The target is FabZ, the 3-hydroxyacyl-[acyl-carrier-protein] dehydratase of Rhizobium rhizogenes, an enzyme of bacterial fatty acid synthesis. The binder is a nanobody, numbered sequentially rather than by an antibody scheme.

Target sequence: MTEDAKTSLSSADIIEIMKLLPHRYPFLMVDRIIEIDSDNSAIGIKNVTANEPQFTGHFPGSPIMPGVLLIEGMAQTAGAICARKDGIGGNLVYFMTIDNARFRKPVVPGDRVEFHVVKQKQRGTIWKFHCDAKVDGSVVAEADIGAMIVRKDPDQA

Starting nanobody: QVQLVESGGGLVQAGDSLRLACAASGIDFKRSSMGWFRQAPGKEREYIARILAISDITYYADSVKGRYTISRDNAKNTAYLQMNSLKPEDTANYYCAAAEGSVPSRKESRYDYWGQGTQVTVSS

Predicted starting complex, target first:
């Protein structure tokens, strides 16, 4: 892929993310997206906090961010930049595949997670991304994610 | 301790080719992304190319696409930059950089480790 040597990259705040994605509390896993390079790559940000509902059950007395929610955050990040490129918000994201997933270090309340997503290929509405989750510069999880992005009809409930 | 050592720089004439190498130690090389940057006198450091960990997907700056090729040899813990059809404008100090995992953006702040650089000078 071709890139400019000195291209300024864009970002999306939570208001824009909520226009791009249909996910809401308690399943919206991305607070901000930075370093957006069209639909090719980006970094999603999740600030993990102690008052999130998953920690009441995962695990009582020992709050640990579920690894599957890290995968979800990666997918939401990828889905948001794809929706932003198409100019069509509110799209649903359906997983097709999760391959080569590894969970290397636990994530806990207080961690600022970066979801690094890089598009590998796309055919129509089916997209494949290579993704890492990082905390303090260290990879804590990784996966290859295949997803289908489907336009949500804005008039249906 | 992480070390990146560039080699292969020198003085060449316009139209020549040159191959830079970056020997890495103290990192999990296979799981690291590698990048090349350059800095000409009086200019900001400029992104050239990167090769991602594991997947080996490569990206190139527009200014060097078609002339430069980044590659890696995981057995030797070494990244390479093959530079063809060199021009005087390519004269710069060339830096190797590394980061754990993928590096989705071309921003130099995403690379944790840097070599000291190797000078490439292209004369007319």
């Amino acid at each position: 892929m071709t890139e400019d040597a000195k291209t300024s990259l864009s970002s999306a705040d939570i208001i824009e993310i909520m226009k791009l994605l249909p996910h809401r509390y308690p399943f919206l896993m991305v607070d901000r997206i930075i370093e957006i390079d069209s639909d090719n790559s980006a970094i999603g940000i999740k600030n993990v906090t102690a008052n999130e509902p998953q920690f009441t059950g995962h695990f009582p007395g020992s709050p640990i961010m579920p690894g599957v929610l890290l995968i979800e955050g990666m997918a939401q990040t990828a889905g948001a930049i794809c929706a932003r490129k198409d100019g069509i918000g509110g799209n649903l994201v359906y997983f097709m595949t999760i391959d080569n997933a590894r969970f290397r270090k636990p994530v806990v309340p207080g961690d600022r997670v970066e979801f690094h997503v890089v598009k590998q290929k796309q055919r129509g509405t089916i997209w494949k991304f290579h993704c890492d989750a990082k905390v303090d510069g260290s990879v804590v999880a990784e996966a290859d994610i295949g997803a289908m992005i489907v336009r949500k009809d804005p008039d249906q409930a | 301790q992480v070390q990146l050592v560039e080699s292969g720089g020198g003085l060449v004439q316009a139209g020549d080719s040159l191959r830079l190498a970056c020997a890495a130690s103290g990192i999990d090389f296979k799981r690291s992304s590698m990048g090349w940057f350059r800095q000409a006198p009086g200019k900001e450091r400029e992104y050239i190319a990167r090769i991602l960990a594991i997947s080996d997907i490569t990206y190139y700056a527009d200014s060097v696409k078609g002339r430069y090729t980044i590659s890696r040899d995981n057995a030797k813990n070494t990244a390479y930059l093959q530079m063809n059809s060199l021009k005087p404008e390519d004269t710069a100090n060339y830096y190797c950089a590394a980061a754990e995992g993928s590096v989705p953006s071309r921003k130099e702040s995403r690379y944790d480790y840097w070599g000291q650089g190797t000078q490439v000078t292209v004369s007319s």

The site spans a set of target strands bearing I43, H116, V118, H130, D132 and K134, with E35 on a neighboring loop. The starting nanobody covers it with CDR3 and part of CDR2, while its framework meets the target's N-terminus.

All structures and binding outcomes here are computed predictions, not measurements. Each variant is built on, and compared with, the best design so far, called the reference.

## Variant 1: S102F/K107Q

For the S102F/K107Q variant, predicted binding to the target is worse. In the reference, CDR3 residue S102 hydrogen-bonds to the target's H130, D132 and K134, while the binder's K107 rests against target E35. Phenylalanine replaces a small hydroxyl with a bulky ring, and glutamine removes a positive charge beside an acid. Either could hurt, but the variant has no reliable pose to inspect.

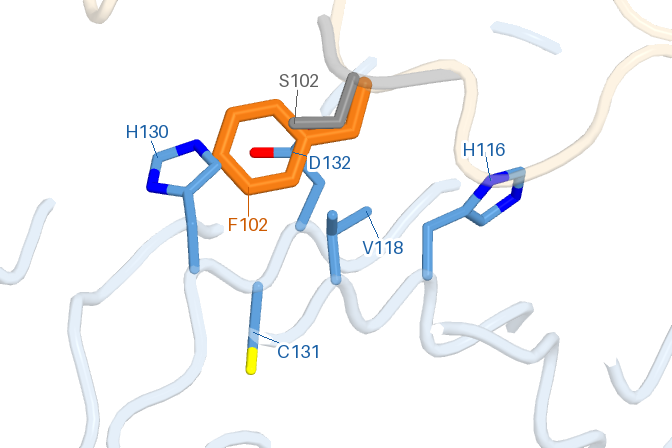
S102F laid onto the earlier pose near target H130 and D132, with the old side chain gray, the new one orange and target residues blue. Only one of the repeated predictions is pictured each time, with dashes for its possible hydrogen bonds; some don't hold up in repeat predictions, and the text doesn't count them.

## Variant 2: G101A/R110N

Binding with G101A/R110N is predicted to worsen. In CDR3, G101 only grazes the target's D132, K134 and V139, whereas R110 lies against I43 and forms salt bridges with E35 and E114. Asparagine has neither arginine's reach nor its charge, and alanine may restrict the loop. With the binder's placement uncertain, both explanations are tentative.

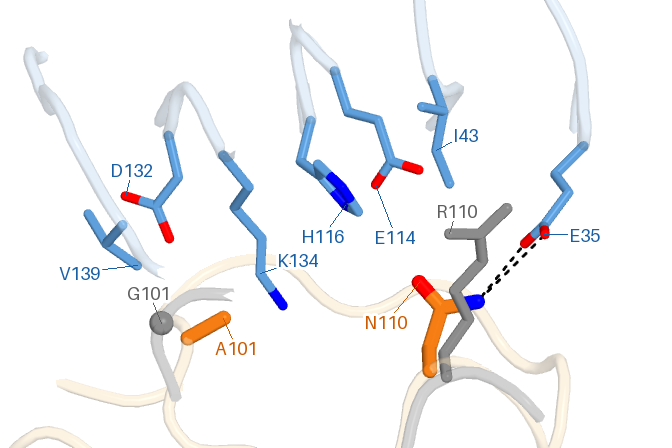
G101A/R110N with target E35, I43, E114, D132 and K134.

## Variant 3: A99M/S105L

In terms of predicted binding, A99M/S105L is a step backward from the reference. CDR3 residue A99 has no lasting contact with the target, but S105 touches and hydrogen-bonds to target E35. Leucine cannot make that side-chain bond and would put hydrocarbon beside a carboxylate. No dependable pose emerges, and methionine may share the blame.

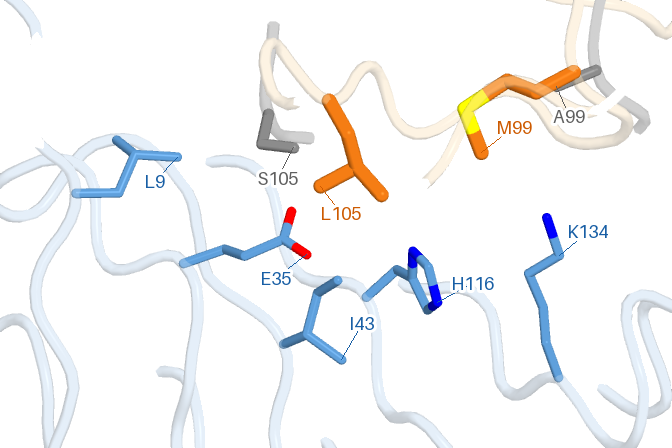
A99M/S105L with target L9, E35, I43 and K134.

## Variant 4: I57K

For the I57K variant, the interface is predicted to bind better. The CDR2 isoleucine leans on target Q120, whereas lysine hydrogen-bonds to the backbone of target K119. A long, flexible side chain with a donor at its tip plausibly suits this polar spot, although the binder's S102 loses its backbone bond to target K134. I57K enters the reference.

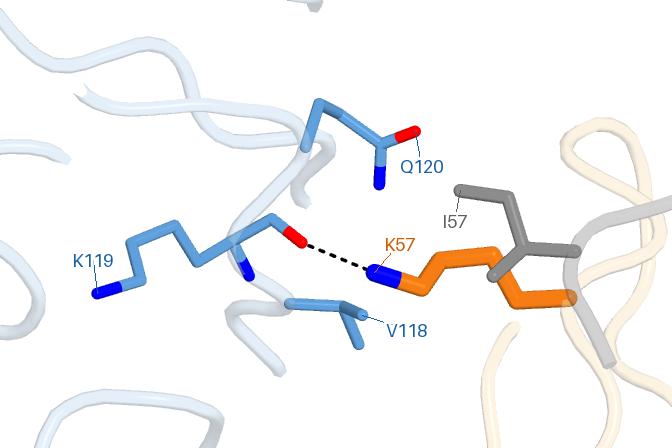
I57K with target V118, K119 and Q120.

## Variant 5: K57S/R110H

Binding with K57S/R110H is expected to worsen sharply, and the binder cannot be placed with confidence. Serine is probably too short to keep K57's bond to the target's K119 backbone. Histidine, shorter than arginine and mostly neutral, is unlikely to reproduce R110's contacts with target E35, I43 and E114. The two effects cannot be separated.

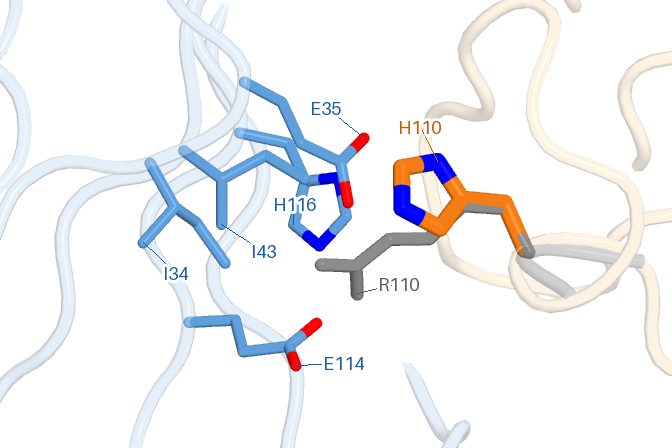
R110H laid onto the earlier pose near target E35, I43 and E114.

## Variant 6: I54Y/S102D

In terms of predicted binding, I54Y/S102D is an improvement over the reference. In CDR2, I54 only brushes target H130, while tyrosine lies against it and hydrogen-bonds to E142, putting both ring and hydroxyl to use. The binder's D102 also contacts H130 and keeps the backbone bond to target D132, but trades serine's side-chain bond for a potentially repulsive pairing of acids.

Elsewhere, K57 loses its bond to target K119, and R110 its packing against target E35. The added contact around H130 may outweigh these costs. Both replacements are carried forward.

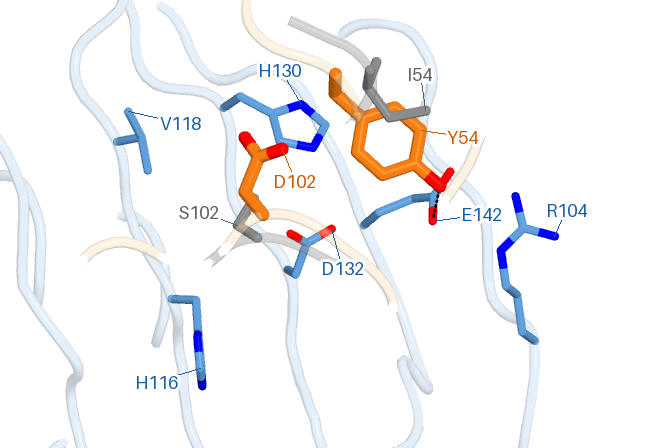
I54Y/S102D with target H130, D132 and E142.

## Variant 7: P104S

For the P104S variant, predicted binding is far worse. This CDR3 proline sits against the target's I43 and H116, and its backbone hydrogen-bonds to S41. Serine offers less nonpolar surface and frees a backbone that the ring constrains. No trustworthy pose remains, so the mechanism is inferred, but the loss belongs to this replacement alone.

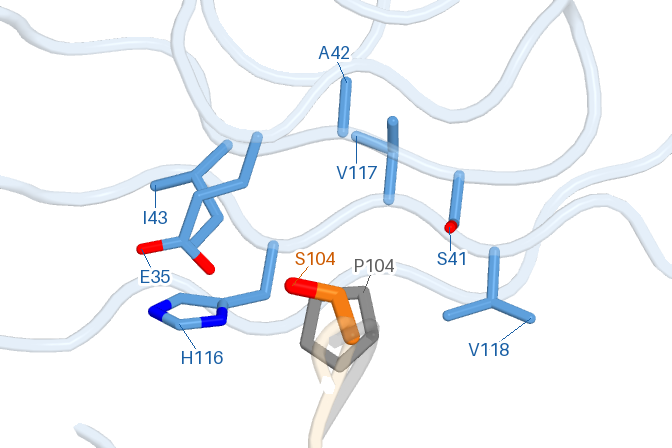
P104S with target S41, I43, H116 and V118.

## Variant 8: D102G

Binding with D102G is predicted to worsen. Glycine keeps the backbone bond to target D132 and removes the neighboring like charge, but gives up contact with H130. The pose shifts. The binder's R31 leaves target R104 and forms a salt bridge with D132, L52 comes off target V118, and Y54 exchanges its bond to target E142 for one to H130 while touching Q120. The aspartate side chain apparently helps seat the loop, despite its charge.

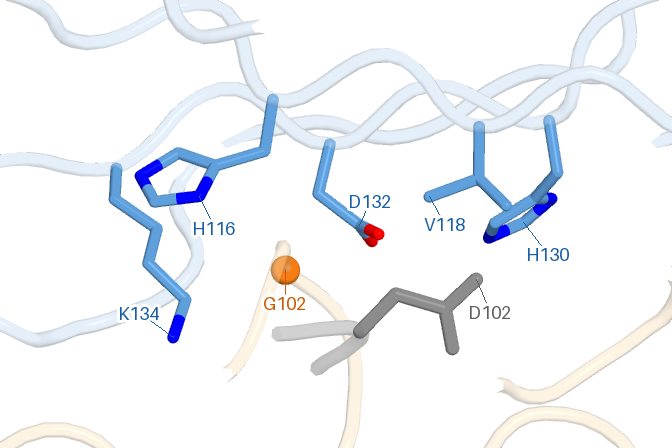
D102G with target V118, H130, D132 and K134.

## Variant 9: R110L/D112S

In terms of predicted binding, R110L/D112S is a large advance on the reference. Leucine gives up arginine's salt bridges with target E35 and E114 but stays against I43. Binder position 112, also in CDR3, only skims target G137 as either aspartate or serine.

The rest of the loop engages more closely: D102 gains a backbone bond to target K134, and P104 adds contact with target A42 and V118, though the binder's R31 loses its packing against target R104. A compact hydrophobe may let CDR3 settle better, and exposed salt bridges often contribute little. D112S could matter too, and both replacements join the reference.

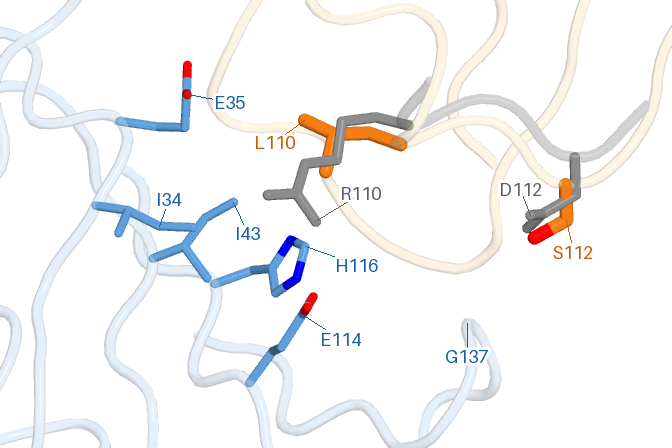
R110L/D112S with target E35, I43, E114 and G137.

## Variant 10: D102S/S105L

For the D102S/S105L variant, predicted binding is much worse, with no convincing pose. The binder's D102 now lies against target V118 and H130, contacts that the smaller serine may not keep. Leucine at 105 again removes the hydroxyl facing target E35. Two setbacks involving S105L cast suspicion on it, though neither isolates it.

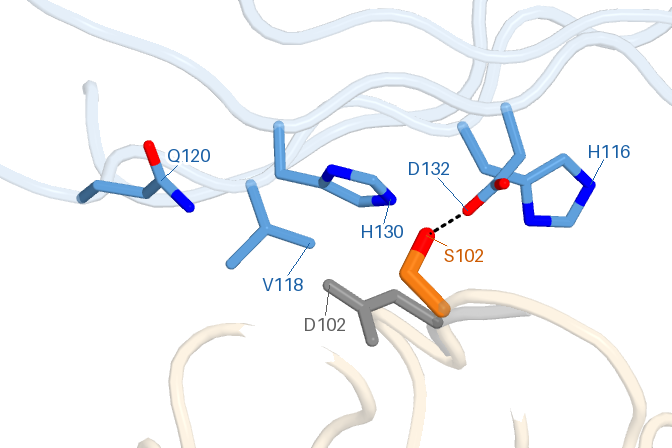
D102S with target V118, H130 and D132.

## Variant 11: R106L/L110A

Binding with R106L/L110A is expected to worsen greatly. By now, CDR3 residue R106 only grazes the target's K6 and T7, and leucine is similarly marginal near T7 and E35. Alanine at 110 loses contact with target I43, while the binder's P104 loses its bond to target S41 and its contact with V118. This suggests that L110 supports the neighboring loop, although R106L may contribute.

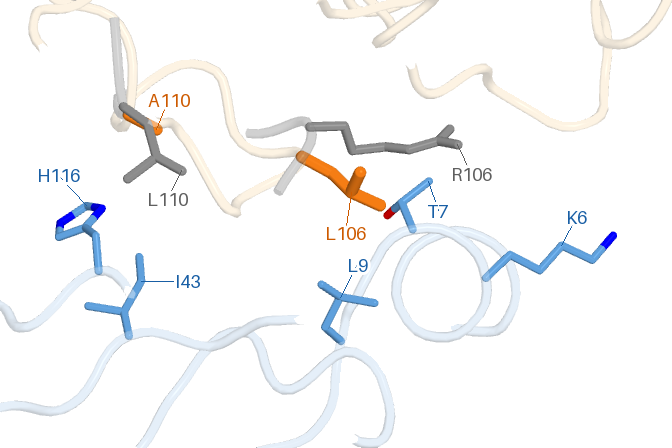
R106L/L110A with target K6, T7 and I43.

## Variant 12: E100V/S105T

In terms of predicted binding, E100V/S105T is a long step backward. CDR3 residue E100 bonds through its backbone to target K134 and through its side chain to the backbone of target V139. Valine cannot make the latter bond. Threonine keeps the hydroxyl that S105 offers target E35, but its branching might crowd the loop. The pose is too uncertain to tell which matters more.

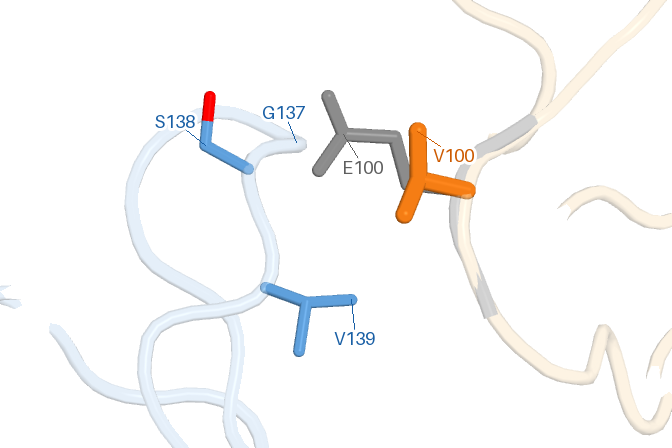
E100V laid onto the earlier pose near target G137, S138 and V139.

## Variant 13: Y54R/L110V

For the Y54R/L110V variant, the interface is predicted to bind far worse. Arginine loses tyrosine's bond to target E142 but stays against H130, bonds to the C131 backbone and forms salt bridges with D132 and D144. Valine scarcely reaches target I43. Meanwhile, the binder's D102 loses its bond to target K134, and P104 its contacts with target S41 and A42. The new charge pairs apparently cannot offset a loosened CDR3, which either replacement might cause.

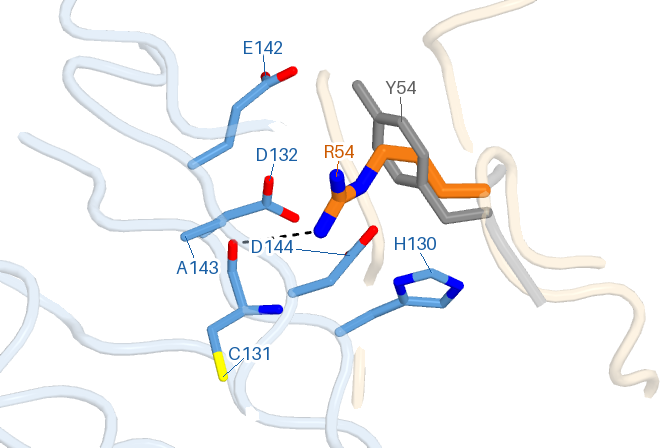
Y54R with target H130, C131, D132, E142 and D144.

## Variant 14: Y54T/Y59V

Binding with Y54T/Y59V is predicted to worsen. Threonine touches and hydrogen-bonds to target H130 but no longer reaches E142. At CDR2 position 59, valine loses tyrosine's faint contact with target V118, and the binder's P104 also comes away from target A42. Shortening residue 54 is a plausible cause, though Y59V is not excluded.

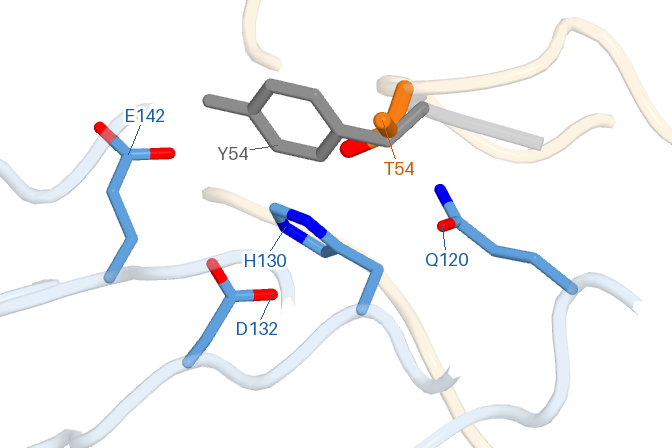
Y54T with target Q120, H130 and E142.

## Variant 15: Y54G/D102S

In terms of predicted binding, Y54G/D102S falls behind the reference. Glycine loses tyrosine's contacts with target H130 and E142. Serine keeps the backbone bonds to target D132 and K134, but not aspartate's packing against V118 and H130. Relieving the like-charge pairing evidently does not make up for uncovering this patch.

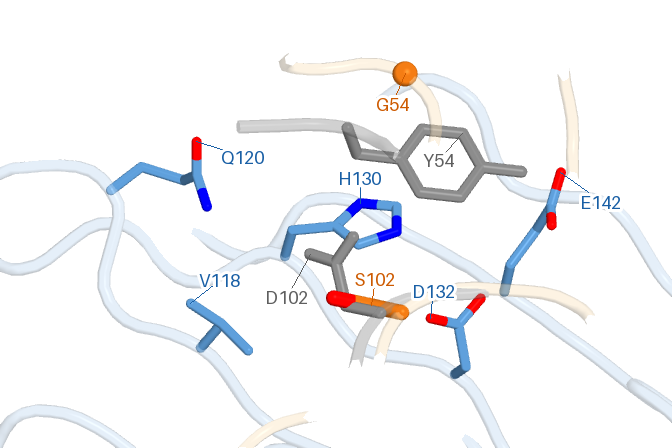
Y54G/D102S with target V118, H130, D132 and E142.

## The resulting design

The best design is variant 9, which carries I54Y/I57K/S102D/R110L/D112S. Its predicted binding is far better than the starting nanobody's, with moderate confidence in the modelled interface. CDR3 and CDR2 dominate that interface, and the initial framework contacts with the target's N-terminus are gone.

Final sequence: QVQLVESGGGLVQAGDSLRLACAASGIDFKRSSMGWFRQAPGKEREYIARILAYSDKTYYADSVKGRYTISRDNAKNTAYLQMNSLKPEDTANYYCAAAEGDVPSRKESLYSYWGQGTQVTVSS

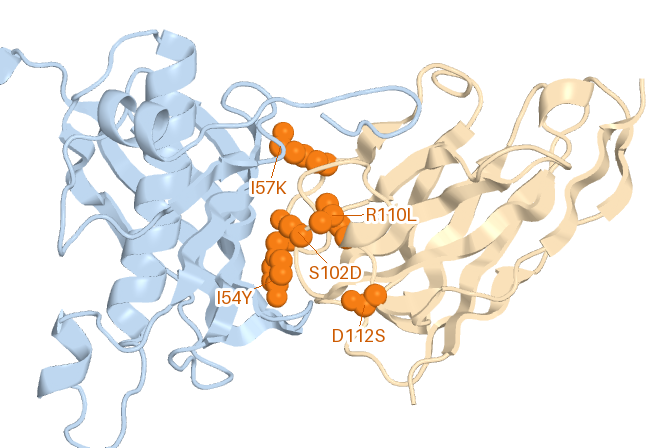
The final complex, with the target pale blue, the binder pale orange and side chains that differ from the start as orange spheres.

## What this target wants

The predictions favor nonpolar contact across the target's A42, I43, H116 and V118, supplied by proline at binder position 104 and supported by leucine at 110 and L52. Around target H130, they favor tyrosine at 54, long enough to bond to E142, and aspartate at 102, whose backbone bonds to D132 and K134. The evidence is most direct for P104 and D102, each replaced alone. Lysine at 57 also helps in isolation, although its bond to target K119 does not persist.

At the edges, the predictions favor keeping the binder's E100 for the target's V139 backbone, and its small, polar S105 and positive K107 for target E35. These preferences rest on paired replacements and are less certain.

The changes to avoid are removing proline at 104, shrinking 54, 102 or the leucine at 110, and adding bulk at 105. Charge pairing alone is a poor guide here: predicted binding improves in a variant that sheds salt bridges and worsens in others that gain them, tracking more closely how snugly CDR3 sits against the target's strands.